# Side-chain replacements in a minibinder against a bacterial transcriptional repressor

Target, a transcriptional repressor from candidate-phyla bacteria: MAPIERLTNQKKAILDYLRSTAYHPDAYEVYEIVKKKLPQISLATVYRNLDSMAKKGLIKEIRIKPDRFNYDGIEKKHHHFKCLECGSTFNIDDDILLNFEKVNESGIVGLVDDYEVILSGICLNCQRKKK

Starting binder, 81 residues: SEEERRRRYGQRAYVLIREAKELAGGSVDFGDDDYERIFDMVAEIFEDISDDELLELMIEAVSDNPEAAAALRALLARRRQ

Predicted structure:
Amino acid sequence: MAPIERLTNQKKAILDYLRSTAYHPDAYEVYEIVKKKLPQISLATVYRNLDSMAKKGLIKEIRIKPDRFNYDGIEKKHHHFKCLECGSTFNIDDDILLNFEKVNESGIVGLVDDYEVILSGICLNCQRKKK
Amino acid sequence: SEEERRRRYGQRAYVLIREAKELAGGSVDFGDDDYERIFDMVAEIFEDISDDELLELMIEAVSDNPEAAAALRALLARRRQ
Repeated sequence: MAPIERLTNQKKAILDYLRSTAYHPDAYEVYEIVKKKLPQISLATVYRNLDSMAKKGLIKEIRIKPDRFNYDGIEKKHHHFKCLECGSTFNIDDDILLNFEKVNESGIVGLVDDYEVILSGICLNCQRKKK
Repeated sequence: SEEERRRRYGQRAYVLIREAKELAGGSVDFGDDDYERIFDMVAEIFEDISDDELLELMIEAVSDNPEAAAALRALLARRRQ
């Protein structure tokens, strides 16, 4: 395998793991998991890729303790609001809690992996203009 | 244990790399060879050492990269003040 493809697979394996977990692993924990998929990967390669991906904003670096970094691969979920009057879309950065228990129990779908909320209505600007 | 020392000193070495880069204003690059040499050296640590001793070993490990070595020396000098 060409060196460029190996580096791409290395970053993909690291990123896939970090985005699949809500746990914030340190670099050694990332190494242990990724090594199961890529047995030739070195600890140095893991640290270098984590540094590169954090610098590019693909992951977040968290310093919970002064002696190490922990990593967060999950981008904060954004939801959307669409104004039916002006057509503008707005990001909703707040957490939205949905209960999927009934959906999972319904027998209609399998395990829910993800969701997206799109709200529709009249934005504050359009409401103010109607006065 | 050897595995515990590798984990601990690997973590400390990475923090020291980041601190050295920050002290240098973010202009210093540690390349693939620098990371490999540092973490190969970390794997050979058999006794407890201080962060300053670890820095000295890291400086030797990256001797072929003068900018990286200089950044680590600057960090070591700051820590000894």

The site centered on a target helix bearing Leu43, Ala44, Tyr47, Arg48, Asp51 and Lys55. Around it lay a patch formed by Asp26, Tyr28 and Glu29, and the strands and loop running from Glu61 to Tyr71. The binder faced this surface with its first two helices.

All structures and binding outcomes here are predictions, with no experimental measurements behind them. Each mutant was made from the current lead, initially the starting binder, and its replacements were carried forward only if it outperformed that lead.

## 1. Arg18 to Met

Binder Arg18, in helix 1, formed salt bridges with target Asp51 and Glu61 and rested against Phe69. With Met there, predicted affinity fell far below that of the current lead. No reliable bound arrangement emerged, probably because a neutral side chain could not pair with the acidic residues.

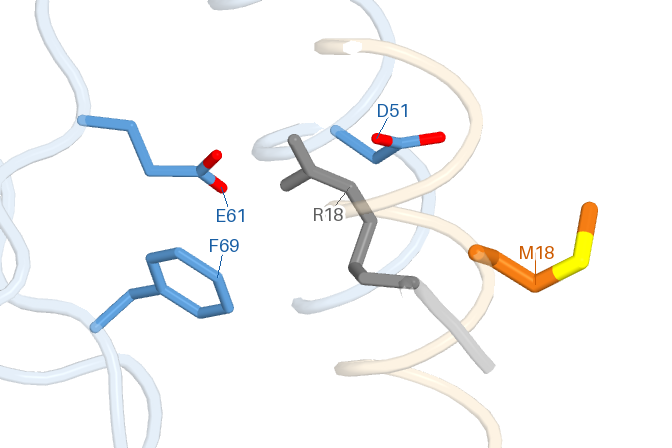
Arg18 to Met, overlaid on the earlier pose, with the old side chain gray, the new one orange, and target Asp51, Glu61 and Phe69 blue. The close-ups each come from a single predicted structure, whose polar contacts are dashed; a bond that most other predictions lack is treated as absent in the text.

## 2. Gln11 to Asp, Glu19 to Gln, Tyr35 to Asp, Phe39 to Tyr

Binder Gln11 hydrogen-bonded to target Asp26 and Tyr47, and Glu19 paired with target Arg63. In helix 2, Tyr35 and Phe39 both lay against target Tyr47. Of the two designs, the current lead was by far the better predicted binder. The mutant could not be placed with confidence. Repulsion between Asp11 and target Asp26 was one possible cause among several.

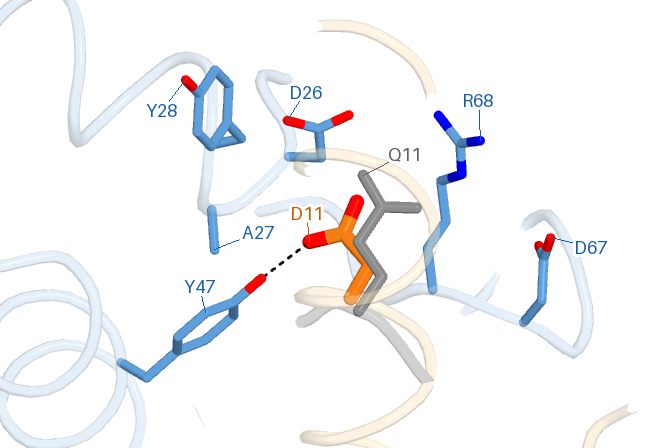
Gln11 to Asp near target Asp26, Tyr47 and Arg68.

## 3. Arg7 to Gln, Val15 to Leu, Asp32 to Pro, Phe39 to Lys

Binder Arg7 paired with target Asp26 and Glu29, and Asp32 with target Arg48. Val15 touched target Asp67, Arg68 and Phe69, while Phe39 covered target Ala44 and Tyr47. With these replacements, the modeled complex seemed much more loosely bound, and its geometry was uncertain. Removing salt bridges and putting a charge on a nonpolar patch may both have mattered.

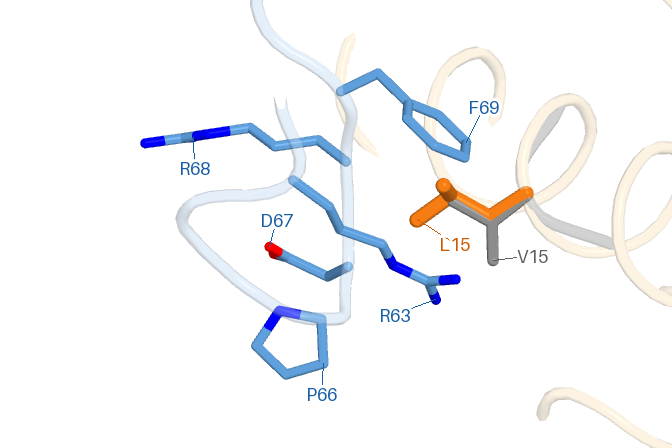
Val15 to Leu, overlaid on the earlier pose, near target Asp67, Arg68 and Phe69.

## 4. Val15 to Ala

Binder Val15, in helix 1, sat against target Asp67, Arg68 and Phe69. Modeling suggested that with Ala the binder gained affinity, and this mutant became the lead. Ala15 touched only Asp67, and binder Glu22 replaced Glu19 as the partner of target Arg63. The smaller side chain may have let the helix settle more comfortably against the target loop.

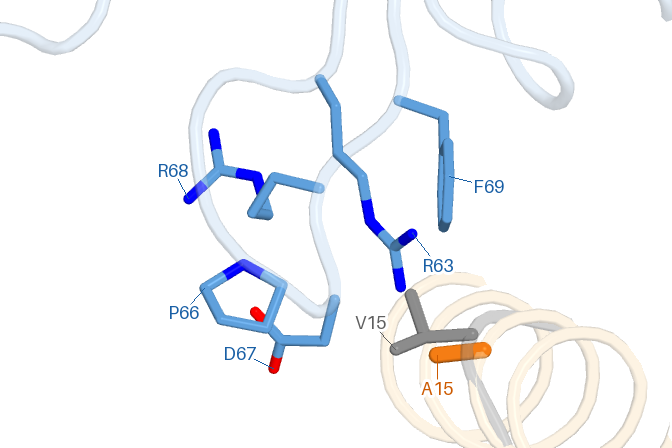
Val15 to Ala beside target Arg63, Asp67, Arg68 and Phe69.

## 5. Tyr35 to Asp

The ring of binder Tyr35 lay against target Tyr47 and Arg48. The Asp mutant's predicted grip was looser than the current lead's. Asp35 and binder Glu36 both formed salt bridges with Arg48, but position 35 no longer reached Tyr47. Aromatic packing was apparently worth more here than added charge pairing.

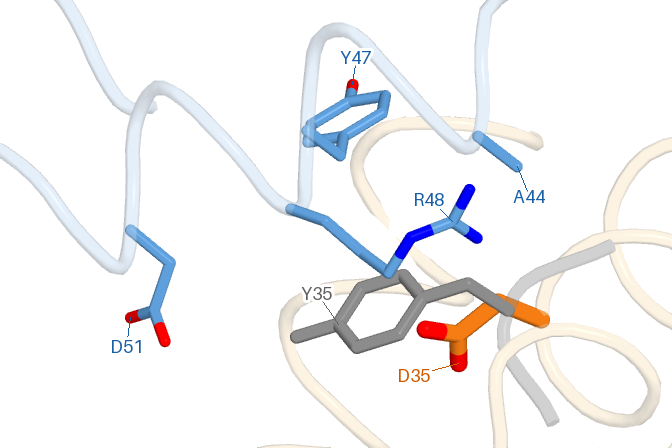
Tyr35 to Asp beside target Tyr47 and Arg48.

## 6. Gln11 to Glu, Tyr14 to Ile, Phe39 to Thr

Binder Gln11 hydrogen-bonded to target Asp26, Tyr14 nestled among target Tyr47, Asp51 and Phe69, and Phe39 covered target Leu43, Ala44 and Tyr47. Computed affinity was greatly diminished relative to the current lead. No dependable complex was obtained. Removing both rings around Tyr47 and placing an acid near Asp26 were plausible causes that could not be separated.

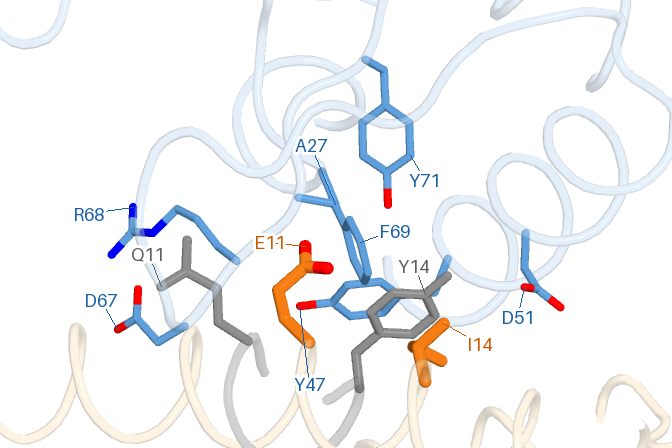
Gln11 to Glu and Tyr14 to Ile near target Tyr47, Asp51, Arg68 and Phe69.

## 7. Tyr14 to Phe, Ile17 to Arg

Binder Tyr14 hydrogen-bonded to target Asp51 and Glu61, whereas Ile17 had no consistent target contact. Between mutant and current lead, the prediction strongly favored the lead. The mutant's position on the target was unresolved. Phe lacks the hydrogen-bonding hydroxyl, and Arg17 may also have disturbed the binder's own packing.

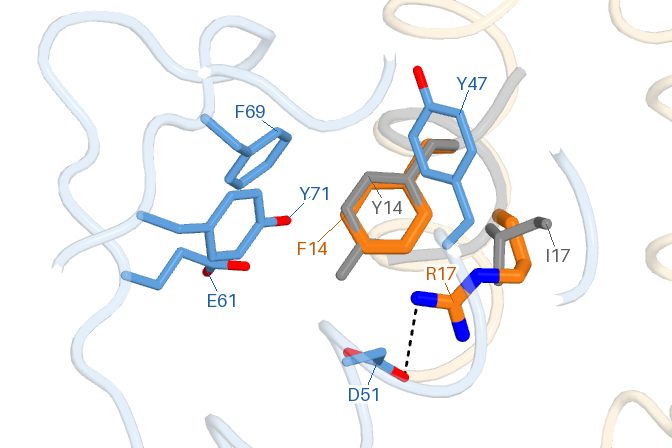
Tyr14 to Phe and Ile17 to Arg near target Tyr47, Asp51, Glu61 and Phe69.

## 8. Arg6 to Glu, Gly31 to Ser

Binder Arg6, in helix 1, only grazed target Tyr31 and Leu43, and loop residue Gly31 brushed target Arg48. With both replacements, the modeled complex seemed more tightly bound, and the mutant became the lead. Glu6 lay against target Tyr28, while Ser31 made no lasting contact. The new packing may have helped, although neither change was tested alone.

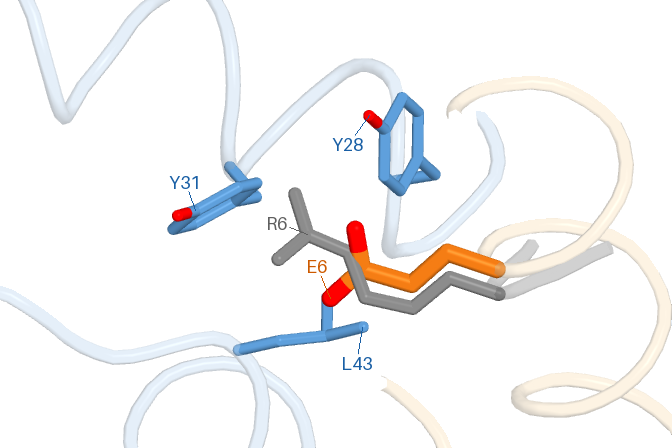
Arg6 to Glu near target Tyr28, Tyr31 and Leu43.

## 9. Ala15 to Val

Binder Ala15 touched only target Asp67. Modeling indicated that the binder lost affinity on returning to Val. Val15 regained target Arg68 and Phe69, but the salt bridge from binder Glu22 to target Arg63 disappeared. This mirrored mutant 4 and suggested that a small side chain fitted better despite touching less.

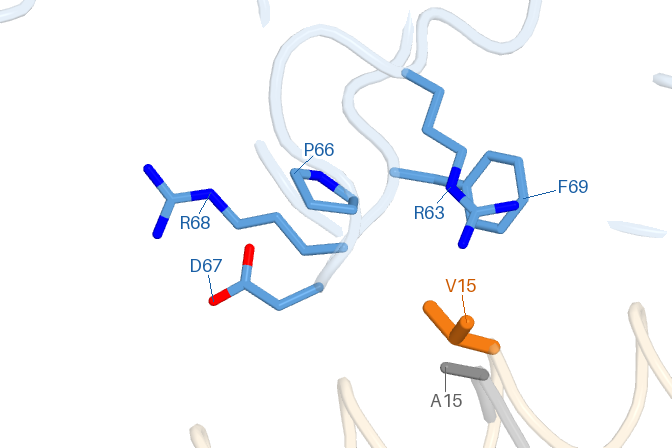
Ala15 to Val beside target Arg63, Asp67, Arg68 and Phe69.

## 10. Gln11 to Tyr, Phe39 to Trp

Binder Gln11 hydrogen-bonded to target Asp26 and Tyr47, and Phe39 covered target Leu43, Ala44 and Tyr47. The mutant's computed hold was weaker than the current lead's. Trp39 kept the same partners. Tyr11 retained the bond to Asp26, lost that to Tyr47, and leaned on target Tyr28 and Arg68. Binder Arg7 lost its salt bridges to target Asp26 and Glu29, perhaps crowded out by the new ring at 11.

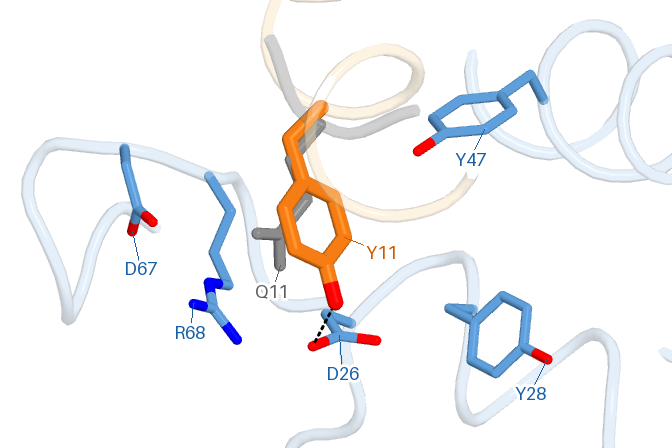
Gln11 to Tyr among target Asp26, Tyr28, Tyr47 and Arg68.

## 11. Tyr14 to Phe, Glu36 to Phe

Binder Tyr14 hydrogen-bonded to target Asp51, and Glu36, in helix 2, to target Ser42 and Thr45. Predicted affinity was diminished versus the current lead. Both new rings preserved the packing at their positions, but neither could make those hydrogen bonds, a likely reason for the decline.

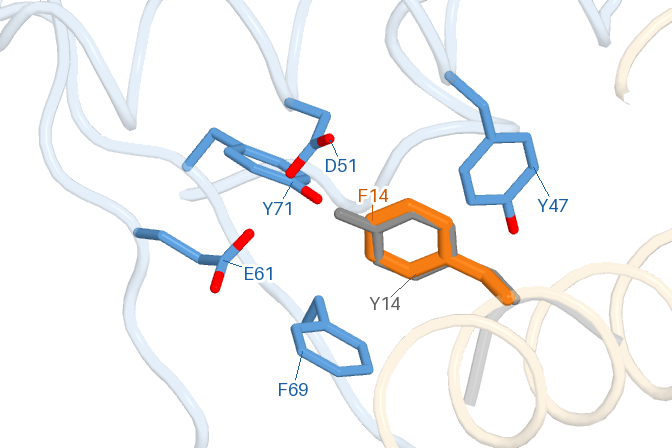
Tyr14 to Phe among target Tyr47, Asp51, Glu61 and Phe69.

## 12. Gly10 to Asn, Glu36 to Asp

Binder Gly10 lightly touched target Tyr47, while Glu36 reached target Ser42, Ala44 and Thr45. Of the two designs, the current lead was expected to bind far better. The shorter Asp36 lost the hydrogen bonds, and Asn10 made only glancing contacts. Binder Gln11 and Tyr14 also lost their respective bonds to target Tyr47 and Asp51, possibly because added bulk at 10 shifted helix 1.

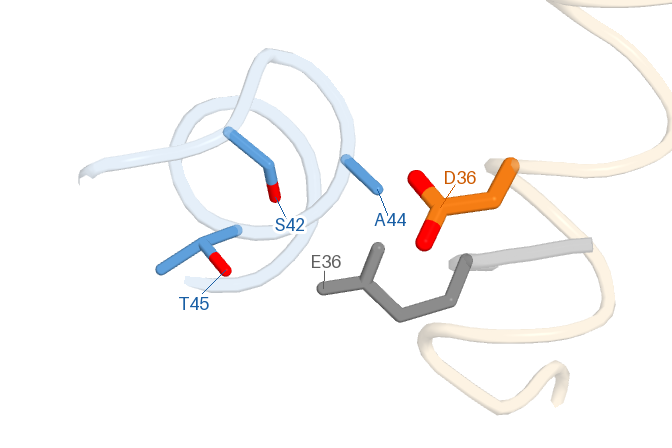
Glu36 to Asp near target Ser42, Ala44 and Thr45.

## 13. Glu3 to Pro, Lys21 to Glu, Asp32 to Pro

Binder Glu3 skimmed target Tyr28, Lys21 sat near the similarly charged target Lys55, and Asp32 paired with target Arg48. With these replacements, the complex was predicted to be more tightly bound, and all three were carried forward. Glu21 formed a salt bridge with Lys55, Pro32 rested on Arg48, and Pro3 remained peripheral. Turning repulsion into attraction was a plausible explanation, though it was not isolated.

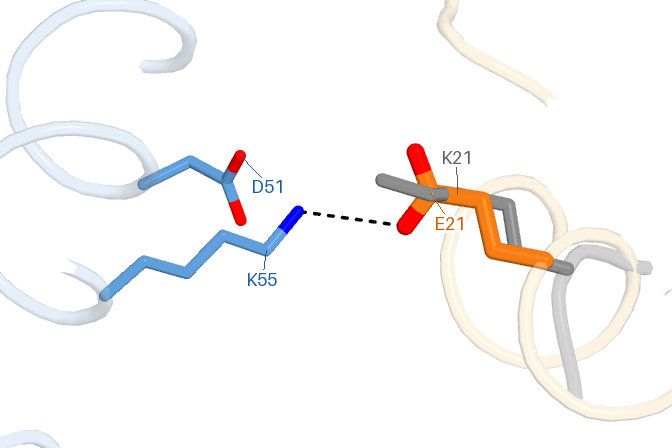
Lys21 to Glu near target Asp51 and Lys55.

## 14. Arg7 to Asn, Gly10 to Tyr

Binder Arg7 formed salt bridges with target Asp26 and Glu29, and Gly10 just reached target Tyr47. Modeling suggested that the mutant lost much of its affinity. Tyr10 packed against target Leu43 and Tyr47, but Asn7 made only faint contacts, and binder Glu6 came away from target Tyr28 and Leu43. The lost charge pairs, crowding at 10, or both could account for this.

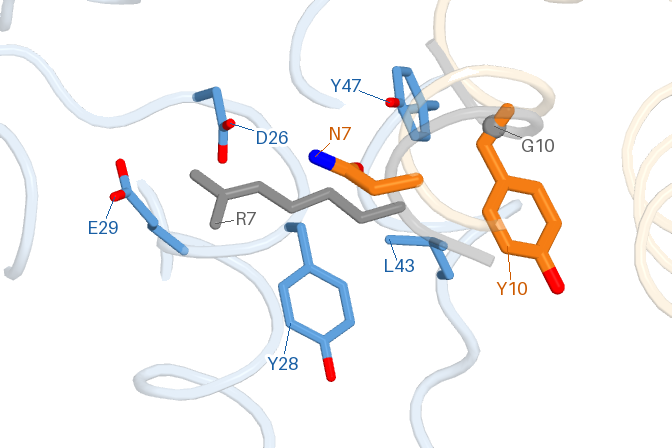
Arg7 to Asn and Gly10 to Tyr near target Asp26, Tyr28, Glu29, Leu43 and Tyr47.

## 15. Tyr14 to Phe, Ala15 to Ser, Tyr35 to His

Binder Tyr14 hydrogen-bonded to target Asp51, Ala15 touched target Asp67, and Tyr35 lay on target Tyr47 and Arg48. The mutant's predicted grip was far looser than the current lead's. Ser15 kept its contact, but Phe14 lost the hydrogen bond, His35 no longer reached Tyr47, and binder Glu21 parted from target Lys55. Every mutant containing Phe14 had fared poorly, hinting that the hydroxyl mattered, although other replacements always accompanied it.

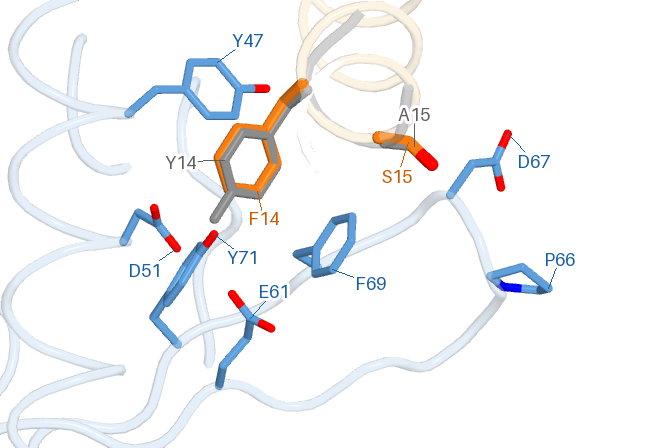
Tyr14 to Phe and Ala15 to Ser near target Tyr47, Asp51, Asp67 and Phe69.

## 16. Pro3 to Glu, Pro32 to Glu

Binder Pro3 brushed target Tyr28, and Pro32 rested on target Arg48. Computed affinity was roughly retained, so the current lead stayed in place. Glu3 remained marginal, and Glu32 added a salt bridge with Arg48 without evident benefit. Both positions seemed tolerant, which indirectly pointed to Glu21 as the useful change in mutant 13.

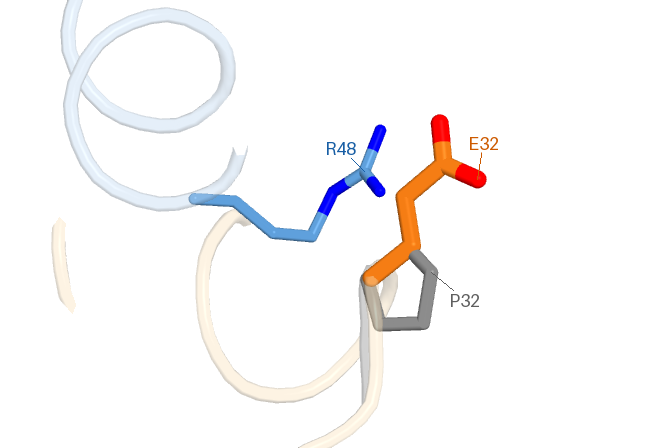
Pro32 to Glu beside target Arg48.

## 17. Gly10 to Phe, Gln11 to Tyr, Pro32 to Trp, Glu36 to Asn

Binder Gly10 and Gln11 faced target Tyr47, Pro32 touched target Arg48, and Glu36 hydrogen-bonded to target Ser42 and Thr45. Of the pair, the current lead was much the stronger predicted binder. No credible binding mode was found for the mutant. Three large rings may have overfilled the interface, and Asn36 may have been too short to reach the partners of Glu.

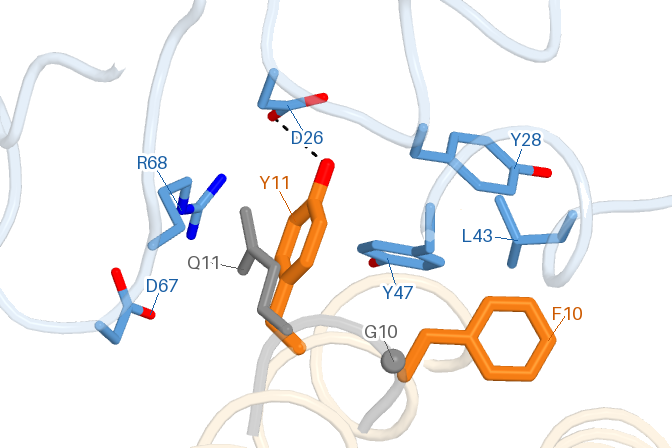
Gly10 to Phe and Gln11 to Tyr near target Asp26, Tyr28, Leu43 and Tyr47.

## 18. Phe46 to Pro

Binder Phe46 lay in a loop with no persistent target contact. With Pro there, the modeled complex seemed more tightly bound, and the mutant became the lead. Pro46 did not engage the target either, so contacts did not explain the gain. Proline may have stiffened the loop.

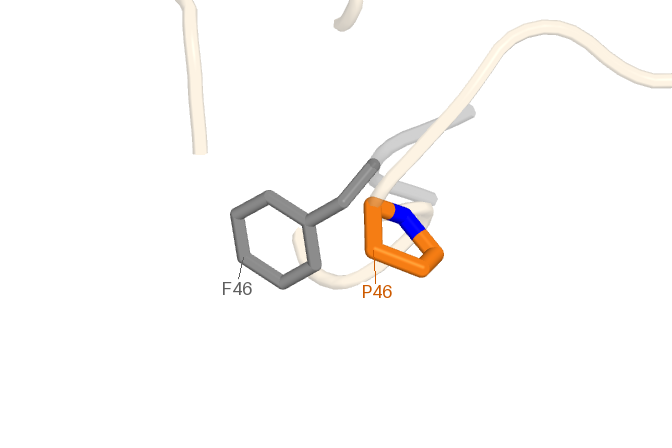
Phe46 to Pro, with no target residue close enough to be drawn.

## 19. Ala13 to Ile, Gly26 to Asp, Tyr35 to Trp, Glu67 to Asp

Binder Tyr35 lay against target Tyr47 and Arg48. The binder's Ala13 (helix 1), Gly26 (a loop) and Glu67 (helix 4) had no stable target contacts. The mutant's predicted grip was tighter than before, and all four replacements were kept. Trp35 extended the packing to target Asp51, while the other three stayed out of contact. New hydrogen bonds joined binder Glu6 to target Tyr28 and the Gly10 backbone to target Tyr47. The larger ring may have contributed, but so might changes within the binder's fold.

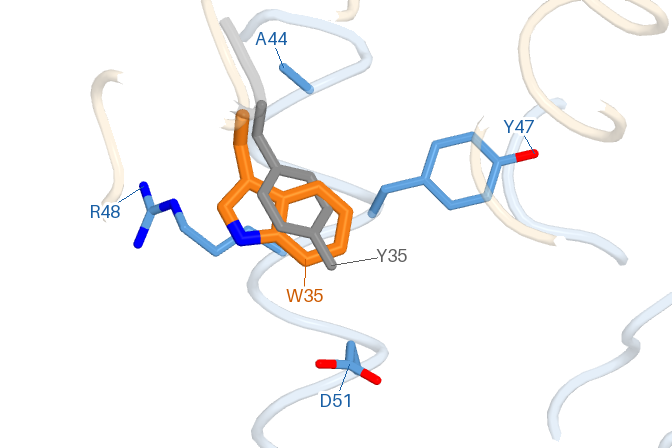
Tyr35 to Trp beside target Ala44, Tyr47, Arg48 and Asp51.

## The final design and what the target favors

Mutant 19 was the best design overall, with predicted binding far better than that of the starting binder.

Final sequence: SEPERERRYGQRIYALIREAEELAGDSVDFSPDDWERIFDMVAEIPEDISDDELLELMIEAVSDNPDAAAALRALLARRRQ

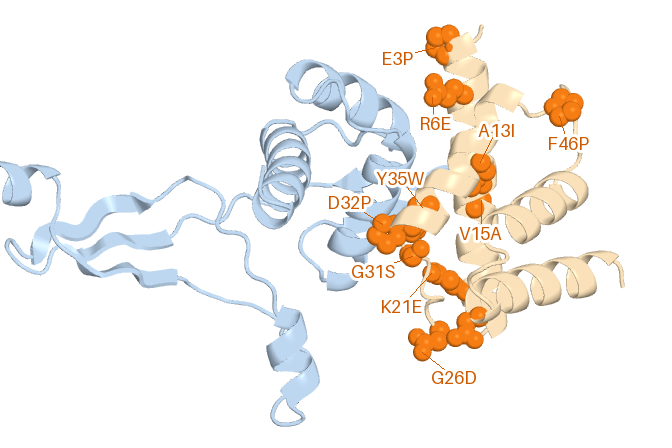
The final complex, with the target pale blue, the binder pale orange, and side chains that differ from the start as orange spheres.

Along binder helix 1, the predictions favored charges complementary to the target: Arg7 facing Asp26 and Glu29, Arg18 facing Glu61, Glu21 facing Lys55, and Glu22 facing Arg63. Of these, only Arg18 was tested alone. The best design also kept Gln11 and Tyr14 hydrogen-bonded to acidic target residues, and set Glu6 against target Tyr28. Small residues suited position 15, where Ala outperformed Val in both directions, and probably position 10, where every mutant lacking Gly fared poorly.

On binder helix 2, the predictions favored large aromatic residues at 35 and 39 around target Tyr47, and a Glu at 36 long enough to reach target Ser42 and Thr45. Positions 3 and 32 appeared permissive, and Pro46 helped from outside the interface.

The predictions argued against neutralizing Arg18 or trading the ring at 35 for a salt bridge. Less directly, they disfavored removing Arg7 or the Tyr14 hydroxyl, adding bulk at 10 or 11, placing an acid at 11, shortening Glu36, and putting a polar residue at 39.